# Tuning an antibody Fv against a DUF1499 protein

The target was a DUF1499 domain-containing protein from Verrucomicrobiota. Its binding site combined loops rich in aromatic and aliphatic side chains with a neighbouring, highly charged helix.

Target sequence: MSQTLEPCPNSPNCVSSQSRDPSHQIQPVRFSIASEKAWNTWKELIQAQRNLVTFDADRFHLKATFATPIFRFKDQVTCLLDQESRIIHVRSASNLGYWDLGVNRRRIEHLRSAFDQEIKIQHAH

Starting Fv, heavy and light variable domains: VH: QVQLVQSGAEVKKPGASVKVSCKASGYTFTDFFIHWVRQAPGQGLEWVGWIDPLINNTFYAQKFRGRVTMTRDTSISTAYMELSRLRSDDTAVYYCARGIEEDGAELFAYWGRGTLVTVSS VL: QAVLTQPPSVSGAPGQRVTISCTGSSSNNFGEVSVHWYQQLPGTAPKLLIYGDNIRHSGVPDRFSGSKSGTSASLAITGLQAEDEADYYCQSIDHSLRAHVFGGGTQLTVL

Structure prediction before any mutation:
Amino acid sequence: MSQTLEPCPNSPNCVSSQSRDPSHQIQPVRFSIASEKAWNTWKELIQAQRNLVTFDADRFHLKATFATPIFRFKDQVTCLLDQESRIIHVRSASNLGYWDLGVNRRRIEHLRSAFDQEIKIQHAH
Amino acid sequence: QVQLVQSGAEVKKPGASVKVSCKASGYTFTDFFIHWVRQAPGQGLEWVGWIDPLINNTFYAQKFRGRVTMTRDTSISTAYMELSRLRSDDTAVYYCARGIEEDGAELFAYWGRGTLVTVSS
Amino acid sequence: QAVLTQPPSVSGAPGQRVTISCTGSSSNNFGEVSVHWYQQLPGTAPKLLIYGDNIRHSGVPDRFSGSKSGTSASLAITGLQAEDEADYYCQSIDHSLRAHVFGGGTQLTVL
Repeated sequence: MSQTLEPCPNSPNCVSSQSRDPSHQIQPVRFSIASEKAWNTWKELIQAQRNLVTFDADRFHLKATFATPIFRFKDQVTCLLDQESRIIHVRSASNLGYWDLGVNRRRIEHLRSAFDQEIKIQHAH
Repeated sequence: QVQLVQSGAEVKKPGASVKVSCKASGYTFTDFFIHWVRQAPGQGLEWVGWIDPLINNTFYAQKFRGRVTMTRDTSISTAYMELSRLRSDDTAVYYCARGIEEDGAELFAYWGRGTLVTVSS
Repeated sequence: QAVLTQPPSVSGAPGQRVTISCTGSSSNNFGEVSVHWYQQLPGTAPKLLIYGDNIRHSGVPDRFSGSKSGTSASLAITGLQAEDEADYYCQSIDHSLRAHVFGGGTQLTVL
């Protein structure tokens, strides 16, 4: 059964790899290694983030909440593992106001870059 | 000790372009947004836009869209702001600034000393 | 034109208390954003003074304080000193403009 992430609202405080709207669109996490290893690597990277408040994941789904100590923004990251396509779909969105100051896009792009680097290190062994 | 060192003063004619640099040190350059803020002589502060040097993403204040371009060179920890089709009312001190944390930079904790750009005929 | 409204000037004698107001506009709801304050001494770059409505930046004396209520924010300076003579700016984000916005600035004179 195909699963999808919640669509982005019309506000500029959401990015999603499943969005067709360029203003919300980001790239998913792509991998060529075993899906279980990729998923575990992705979960560990998110769990290492210092602004993380809540984390919940199962075999195919992940939900995490981030907050900054100073401004108390609350951002929700949701992810969906697609084993068949070897991708992790991602969504990052603020529950605050309208404009997110570019934070949601930066978070996902940073994490994706860290994932690609970590997979390279693991292959070097 | 965070430092933002800006390029020197510029004198330009109307219609020209100017490119101001901001060299960062004392921190990991790609971890924080760089903002540009200007101040016309005897006037207040006006935000121009930001660049996220990690992903090369930019966002410009409405007033400057179409005339401003912000870029960076991560190999030398330097951000740039280029303003084209200059007019006399673009005469200002142009500051670069960084926030306290790696968020979208809601505030400006660290400032360069400013670059005076004078536009005159 | 400033989106946030500040008085153009205020004055006080040494040792006195002064306040500087910052009033939002219809498009700038202070209820959902923080207000930050900057001091600018003549010929220098602005310096962060207060952030998050009421948090003093490192090195700022405790005679500086900030507060916010509704669409209005206030910077208070007690025990006024000659070195406090400067321009003061409030700043916030504006969600509808998708911009950082400043007040017009307040020139503080110490008499």

All structures and outcomes were computed rather than measured, with each mutation's effect inferred from the predicted interface. Antibody residues are labelled heavy or light and numbered sequentially along each chain, while residues without a chain label belong to the target.

In the starting model, heavy CDR-H1 and CDR-H2 gathered around R106 on the target helix. The backbones of heavy T30 and heavy D31 hydrogen-bonded to this arginine, and heavy D52 formed a salt bridge with it. Light CDR-L3 lay against the target loop carrying Y98, W99 and L101, while both chains touched the loop carrying I70 and F71. This Fv served as the first lead, and each design was built on the current lead and compared with it.

## 1. Heavy I55→V / light E32→Q

Heavy I55, in CDR-H2, rested against R105 and E109 on the helix, while light E32, in CDR-L1, only grazed L96 and G97. With both mutations, the predicted association with the target seemed to deteriorate, and the starting Fv remained the lead.

The model could not place this variant reliably, so its contacts were unknown. The shorter valine may have covered the helix less well, but its effect could not be separated from that of removing the light-chain charge.

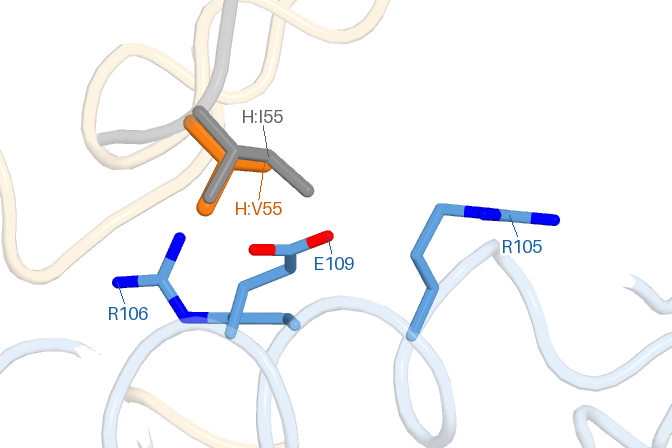
Heavy I55→V, with the old side chain in gray, the new one in orange, and target R105, R106 and E109 in blue. Throughout, dashed lines are the polar contacts of just the one model drawn; a bond that most other predictions lack is treated as absent in the text.

## 2. Heavy I55→L / light R98→K

Heavy I55 again started from its place against R105 and E109, and light R98, in CDR-L3, touched P12, Y98 and W99. The pair of mutations left the Fv a far weaker predicted binder, and neither was kept.

No dependable binding geometry emerged. Both swaps look conservative, but leucine branches at a different carbon from isoleucine, and lysine lacks arginine's flat guanidinium group. Either difference, or both, could have mattered.

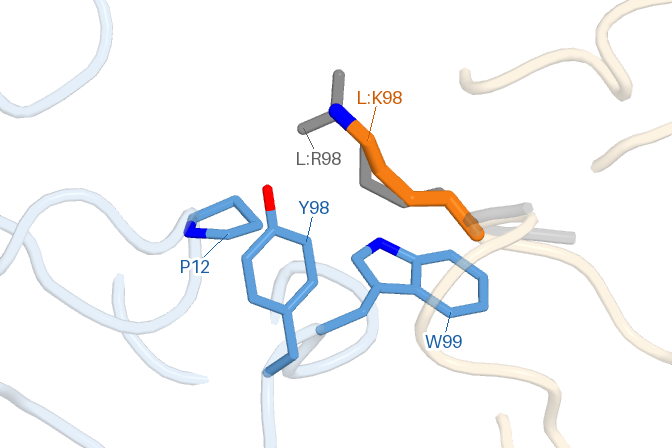
Light R98→K beside target P12, Y98 and W99.

## 3. Light R98→P

Here proline replaced the light-chain arginine that reached P12, Y98 and W99. The mutation left the modelled hold on the target tighter than that of the starting Fv, and this design became the current lead.

Light P98 touched only W99, and elsewhere heavy I55 gained contact with R106. Proline restricts the backbone, so it may have steadied CDR-L3 in a shape suited to the tryptophan. Removing a positive charge may also have helped. A side chain can evidently touch less of the target and still be favored.

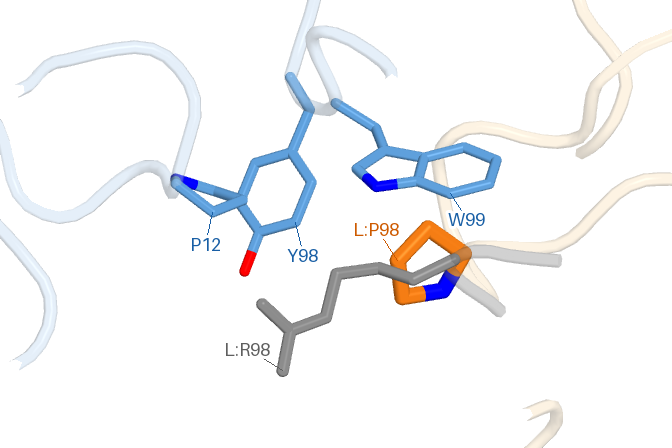
Light R98→P with target P12, Y98 and W99.

## 4. Heavy F59→L

Heavy F59, in CDR-H2, lay against W99. Against the target, the leucine variant was predicted to perform worse than the current lead, so phenylalanine stayed.

Leucine still reached W99, but heavy W50 lost contact with L101 and heavy I55 with R106. The broad aromatic ring probably matched the tryptophan better and helped keep neighbouring CDR-H2 residues seated.

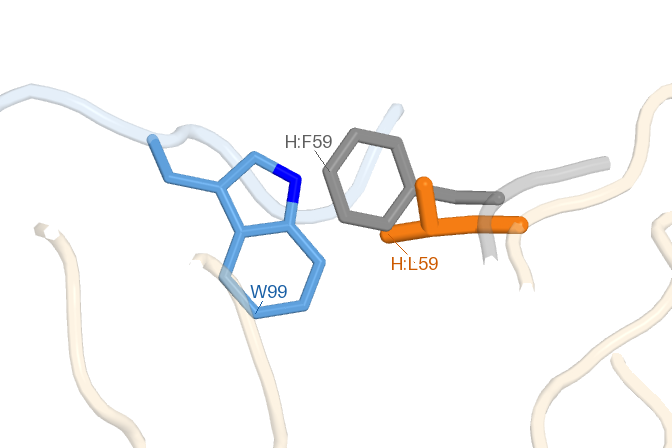
Heavy F59→L next to target W99.

## 5. Heavy I55→L

In the current lead, heavy I55 spanned R105, R106 and E109. If leucine took its place, the prediction indicated, binding was likely to be poorer. The mutation was dropped.

Leucine retained R106 and E109 but let go of R105, and heavy W50 lost L101. Since the two side chains are isomers, shape was the likely cause. Isoleucine's branch near the backbone may have fitted better along the hydrocarbon stems of these charged residues.

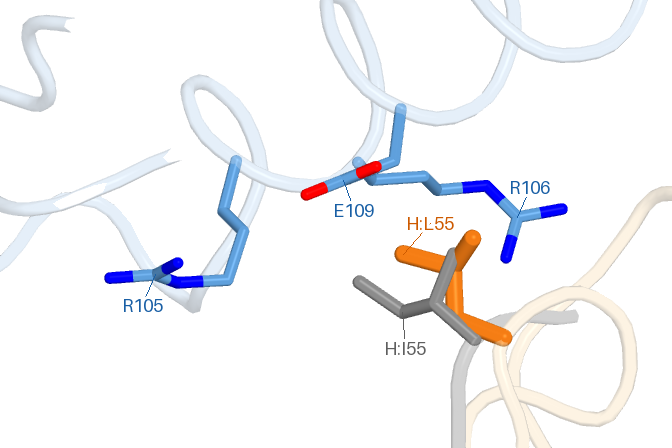
Heavy I55→L alongside target R105, R106 and E109.

## 6. Light I93→Q

Light I93, in CDR-L3, nestled against W99 and L101. With glutamine there, the computed association seemed to deteriorate sharply, and the lead was unchanged.

The variant's placement was too uncertain for contacts to be read. A plausible explanation is that a polar amide fitted badly against this hydrophobic patch, where it would have shed water without finding replacement hydrogen bonds.

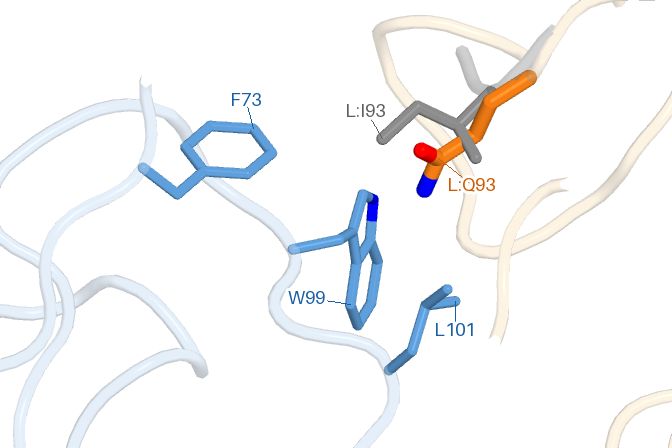
Light I93→Q near target F73, W99 and L101.

## 7. Light H95→F

Light H95, also in CDR-L3, contacted G97, Y98 and W99 and hydrogen-bonded to the backbones of Y98 and W99. Phenylalanine left the Fv about an equally good binder in the prediction, and it was not adopted.

The new ring gave up the hydrogen bonds and the Y98 contact, kept G97 and W99, and reached F73. Added nonpolar packing may have roughly repaid the lost polar interactions.

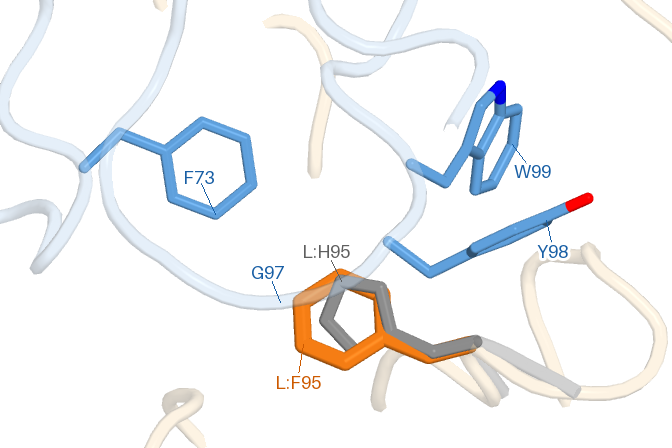
Light H95→F among target F73, G97, Y98 and W99.

## 8. Heavy F32→Y / light E32→D

Heavy F32, in CDR-H1, only brushed R106, and light E32 had no consistent partner on the target. Together the mutations left the predicted hold about as it was, and neither was carried forward.

Tyrosine likewise skimmed R106, and aspartate found no lasting contact. Elsewhere, heavy D103 picked up F71 while heavy I55 lost R106. Both mutated positions probably lay too far toward the rim for these modest changes to count.

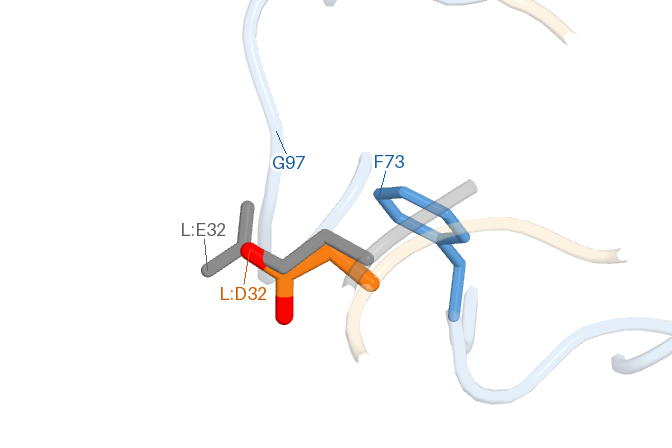
Light E32→D with target F73 and G97.

## 9. Heavy F33→Y

Heavy F33, in CDR-H1, leaned on R106, and tyrosine added just a hydroxyl to its ring. Against the target, this variant was predicted to perform far better than the current lead, and it took over as lead.

Heavy Y33 kept the R106 contact and formed a hydrogen bond to the backbone of L101. Heavy W50 also gained W99, although heavy E106 lost L101. The hydroxyl was the likely source of the gain, because it let an already well-placed ring link the target's helix to the adjoining loop.

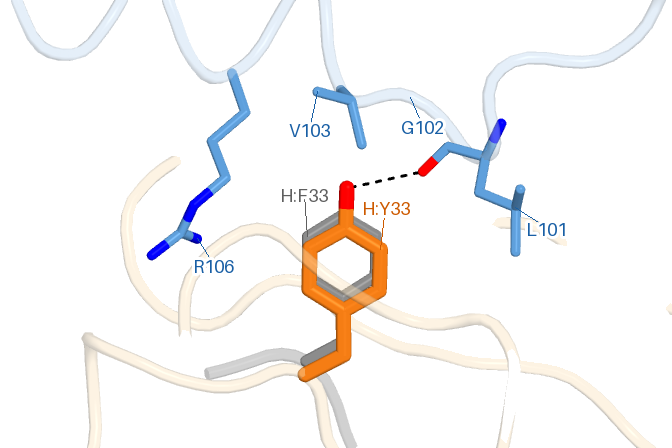
Heavy F33→Y beside target L101, G102, V103 and R106.

## 10. Heavy F32→Y

The same chemical change was next made alone at heavy F32, which had only a glancing contact with R106. With tyrosine in place, binding was expected to be comparable, and the lead kept its phenylalanine.

The contact with R106 stayed marginal. Unlike its neighbour at heavy position 33, this hydroxyl apparently had no target partner within reach.

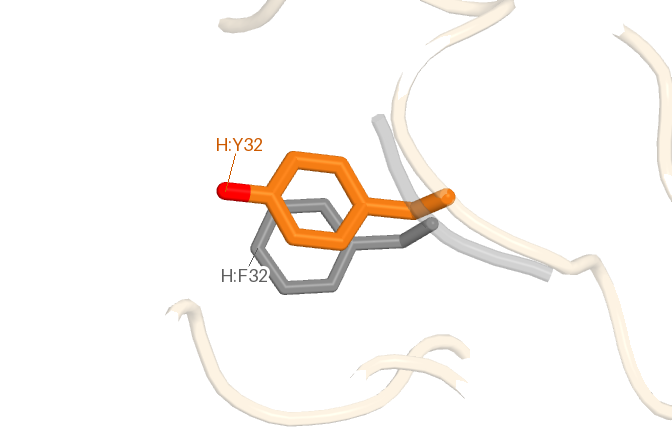
Heavy F32→Y, with no target residue close enough to be drawn.

## 11. Light E32→Y

Light E32 now sat at the fringe of R72 and G97. With tyrosine replacing it, the modelled association seemed to hold steady, and the lead did not change.

The ring settled against G97, but glycine offers little surface to bury. Aspartate had also made little difference here as part of design 8, which suggested a tolerant edge position.

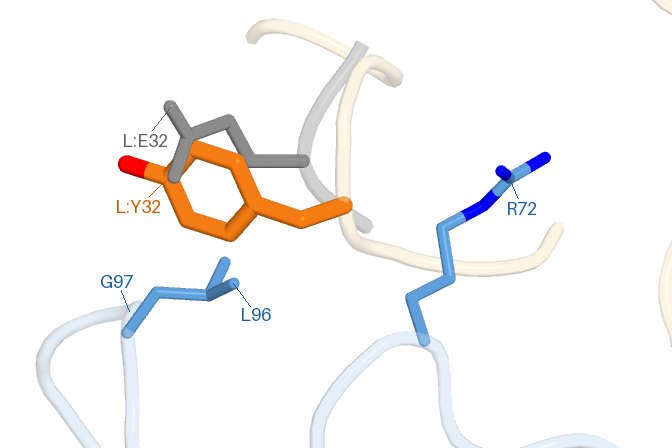
Light E32→Y near target R72, L96 and G97.

## 12. Heavy E101→K / heavy G104→I

Both mutations fell in CDR-H3, where heavy E101 touched I70 and heavy G104 made no stable contact. The pair left the Fv a stronger predicted binder, and both entered the current lead.

Heavy K101 lay against R50 instead of I70, heavy I104 reached R106, and heavy Y33 added packing against L101. Isoleucine may have filled space beside the arginine that glycine left empty. Lysine and R50 are both positive, so their contact was no salt bridge. Neither mutation was tested alone, and the credit could not be divided.

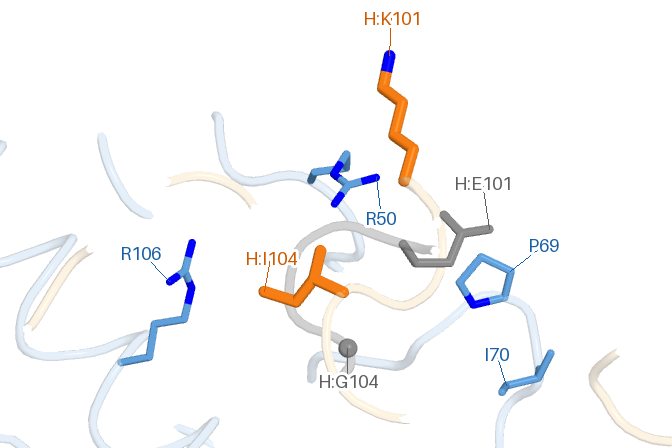
Heavy E101→K / heavy G104→I with target R50, P69, I70 and R106.

## 13. Heavy Y33→I

Heavy Y33 now pressed against L101 as well as hydrogen-bonding to its backbone. Isoleucine left the computed hold looser than that of the current lead, so tyrosine was retained.

Heavy I33 scarcely reached L101 and made no hydrogen bond to it. A new contact between heavy D103 and F71 did not make up the difference. Hydrophobicity alone seemed insufficient without tyrosine's length and polar tip.

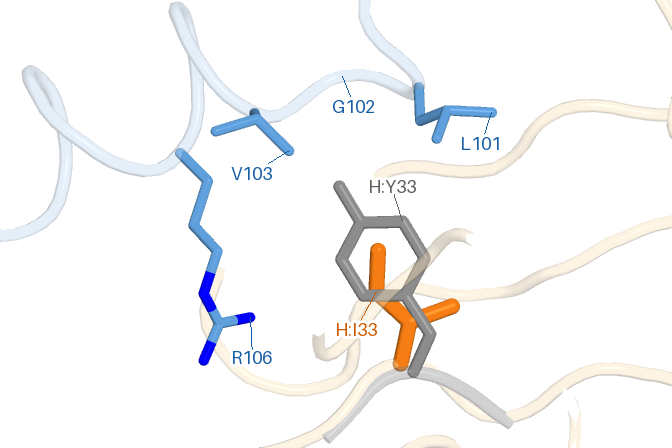
Heavy Y33→I next to target L101, G102, V103 and R106.

## 14. Light P98→K

Light P98 sat against W99. Against the target, the lysine variant performed worse than the current lead in the prediction, and it was set aside.

Lysine still touched W99, but heavy Y33 lost its packing against L101. Proline had now outperformed both arginine and lysine, consistent with a preference for a compact, rigid, uncharged residue at this point in CDR-L3.

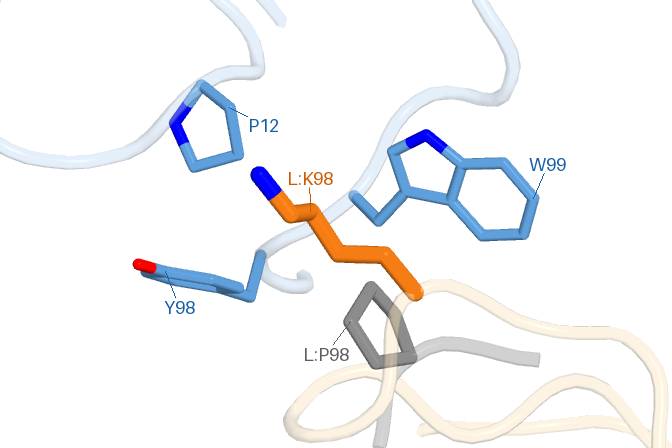
Light P98→K alongside target P12, Y98 and W99.

## 15. Light A99→D

Light A99, the next residue in CDR-L3, made only faint contact with the target's W99. If aspartate replaced it, modelled binding was likely to be poorer, so alanine stayed.

Aspartate made no persistent target contact, while heavy E106 regained L101. These shifts did not readily explain the decline. A charge near the hydrophobic patch may have been costly, or it may have disturbed the loop.

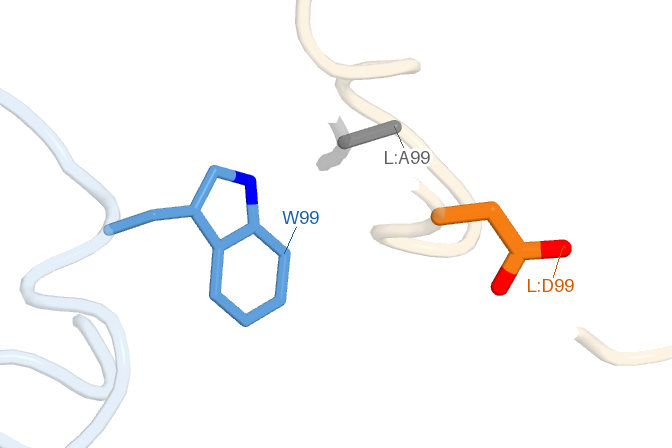
Light A99→D near target W99.

## 16. Heavy Y33→T

Threonine offered a hydroxyl on a much shorter side chain than heavy Y33, which packed against L101 and bonded to its backbone. With this mutation, the predicted association seemed to deteriorate greatly, and the lead stood.

Heavy T33 had no sustained contact with the target. Its hydroxyl presumably fell short of L101, and it offered less nonpolar surface than isoleucine, which could explain the larger loss.

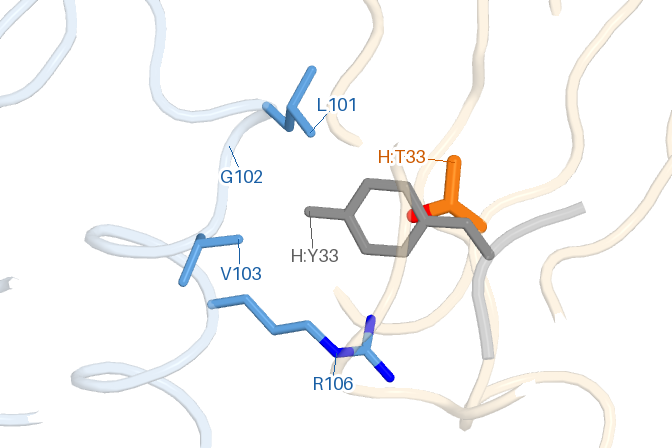
Heavy Y33→T with target L101, G102, V103 and R106.

## The resulting Fv and the target's preferences

Design 12 was the best overall and was predicted to bind far better than the starting Fv, with a confidently modelled interface. It carried heavy F33→Y / heavy E101→K / heavy G104→I / light R98→P.

Final sequences: VH: QVQLVQSGAEVKKPGASVKVSCKASGYTFTDFYIHWVRQAPGQGLEWVGWIDPLINNTFYAQKFRGRVTMTRDTSISTAYMELSRLRSDDTAVYYCARGIKEDIAELFAYWGRGTLVTVSS VL: QAVLTQPPSVSGAPGQRVTISCTGSSSNNFGEVSVHWYQQLPGTAPKLLIYGDNIRHSGVPDRFSGSKSGTSASLAITGLQAEDEADYYCQSIDHSLPAHVFGGGTQLTVL

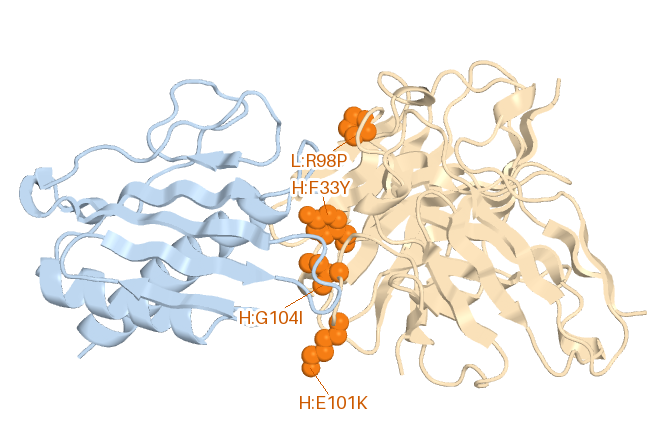
The whole final complex, with the target in pale blue, the Fv in pale orange, and side chains that differ from the start as orange spheres.

The predictions favored a binder that gripped both the R106 helix and the W99–L101 loop. On the helix, R106 was held by the heavy D52 salt bridge and the backbones of heavy T30 and heavy D31, none of which was varied. Nonpolar side chains surrounded it, with isoleucine preferred at heavy position 55. Heavy I104 joined this group and was favored as a pair with heavy K101.

On the loop, the predictions favored tyrosine at heavy position 33, long enough to hydrogen-bond to the L101 backbone. Around W99 they favored an aromatic ring at heavy position 59, hydrophobic isoleucine at light position 93 and proline at light position 98. Light position 95 accepted histidine or phenylalanine, and the changes tried at position 32 of either chain offered no gain.

The predictions argued against shortening heavy Y33, putting leucine at heavy position 55 or 59, and introducing polar or charged side chains at light positions 93, 98 and 99, beside the target's hydrophobic loop.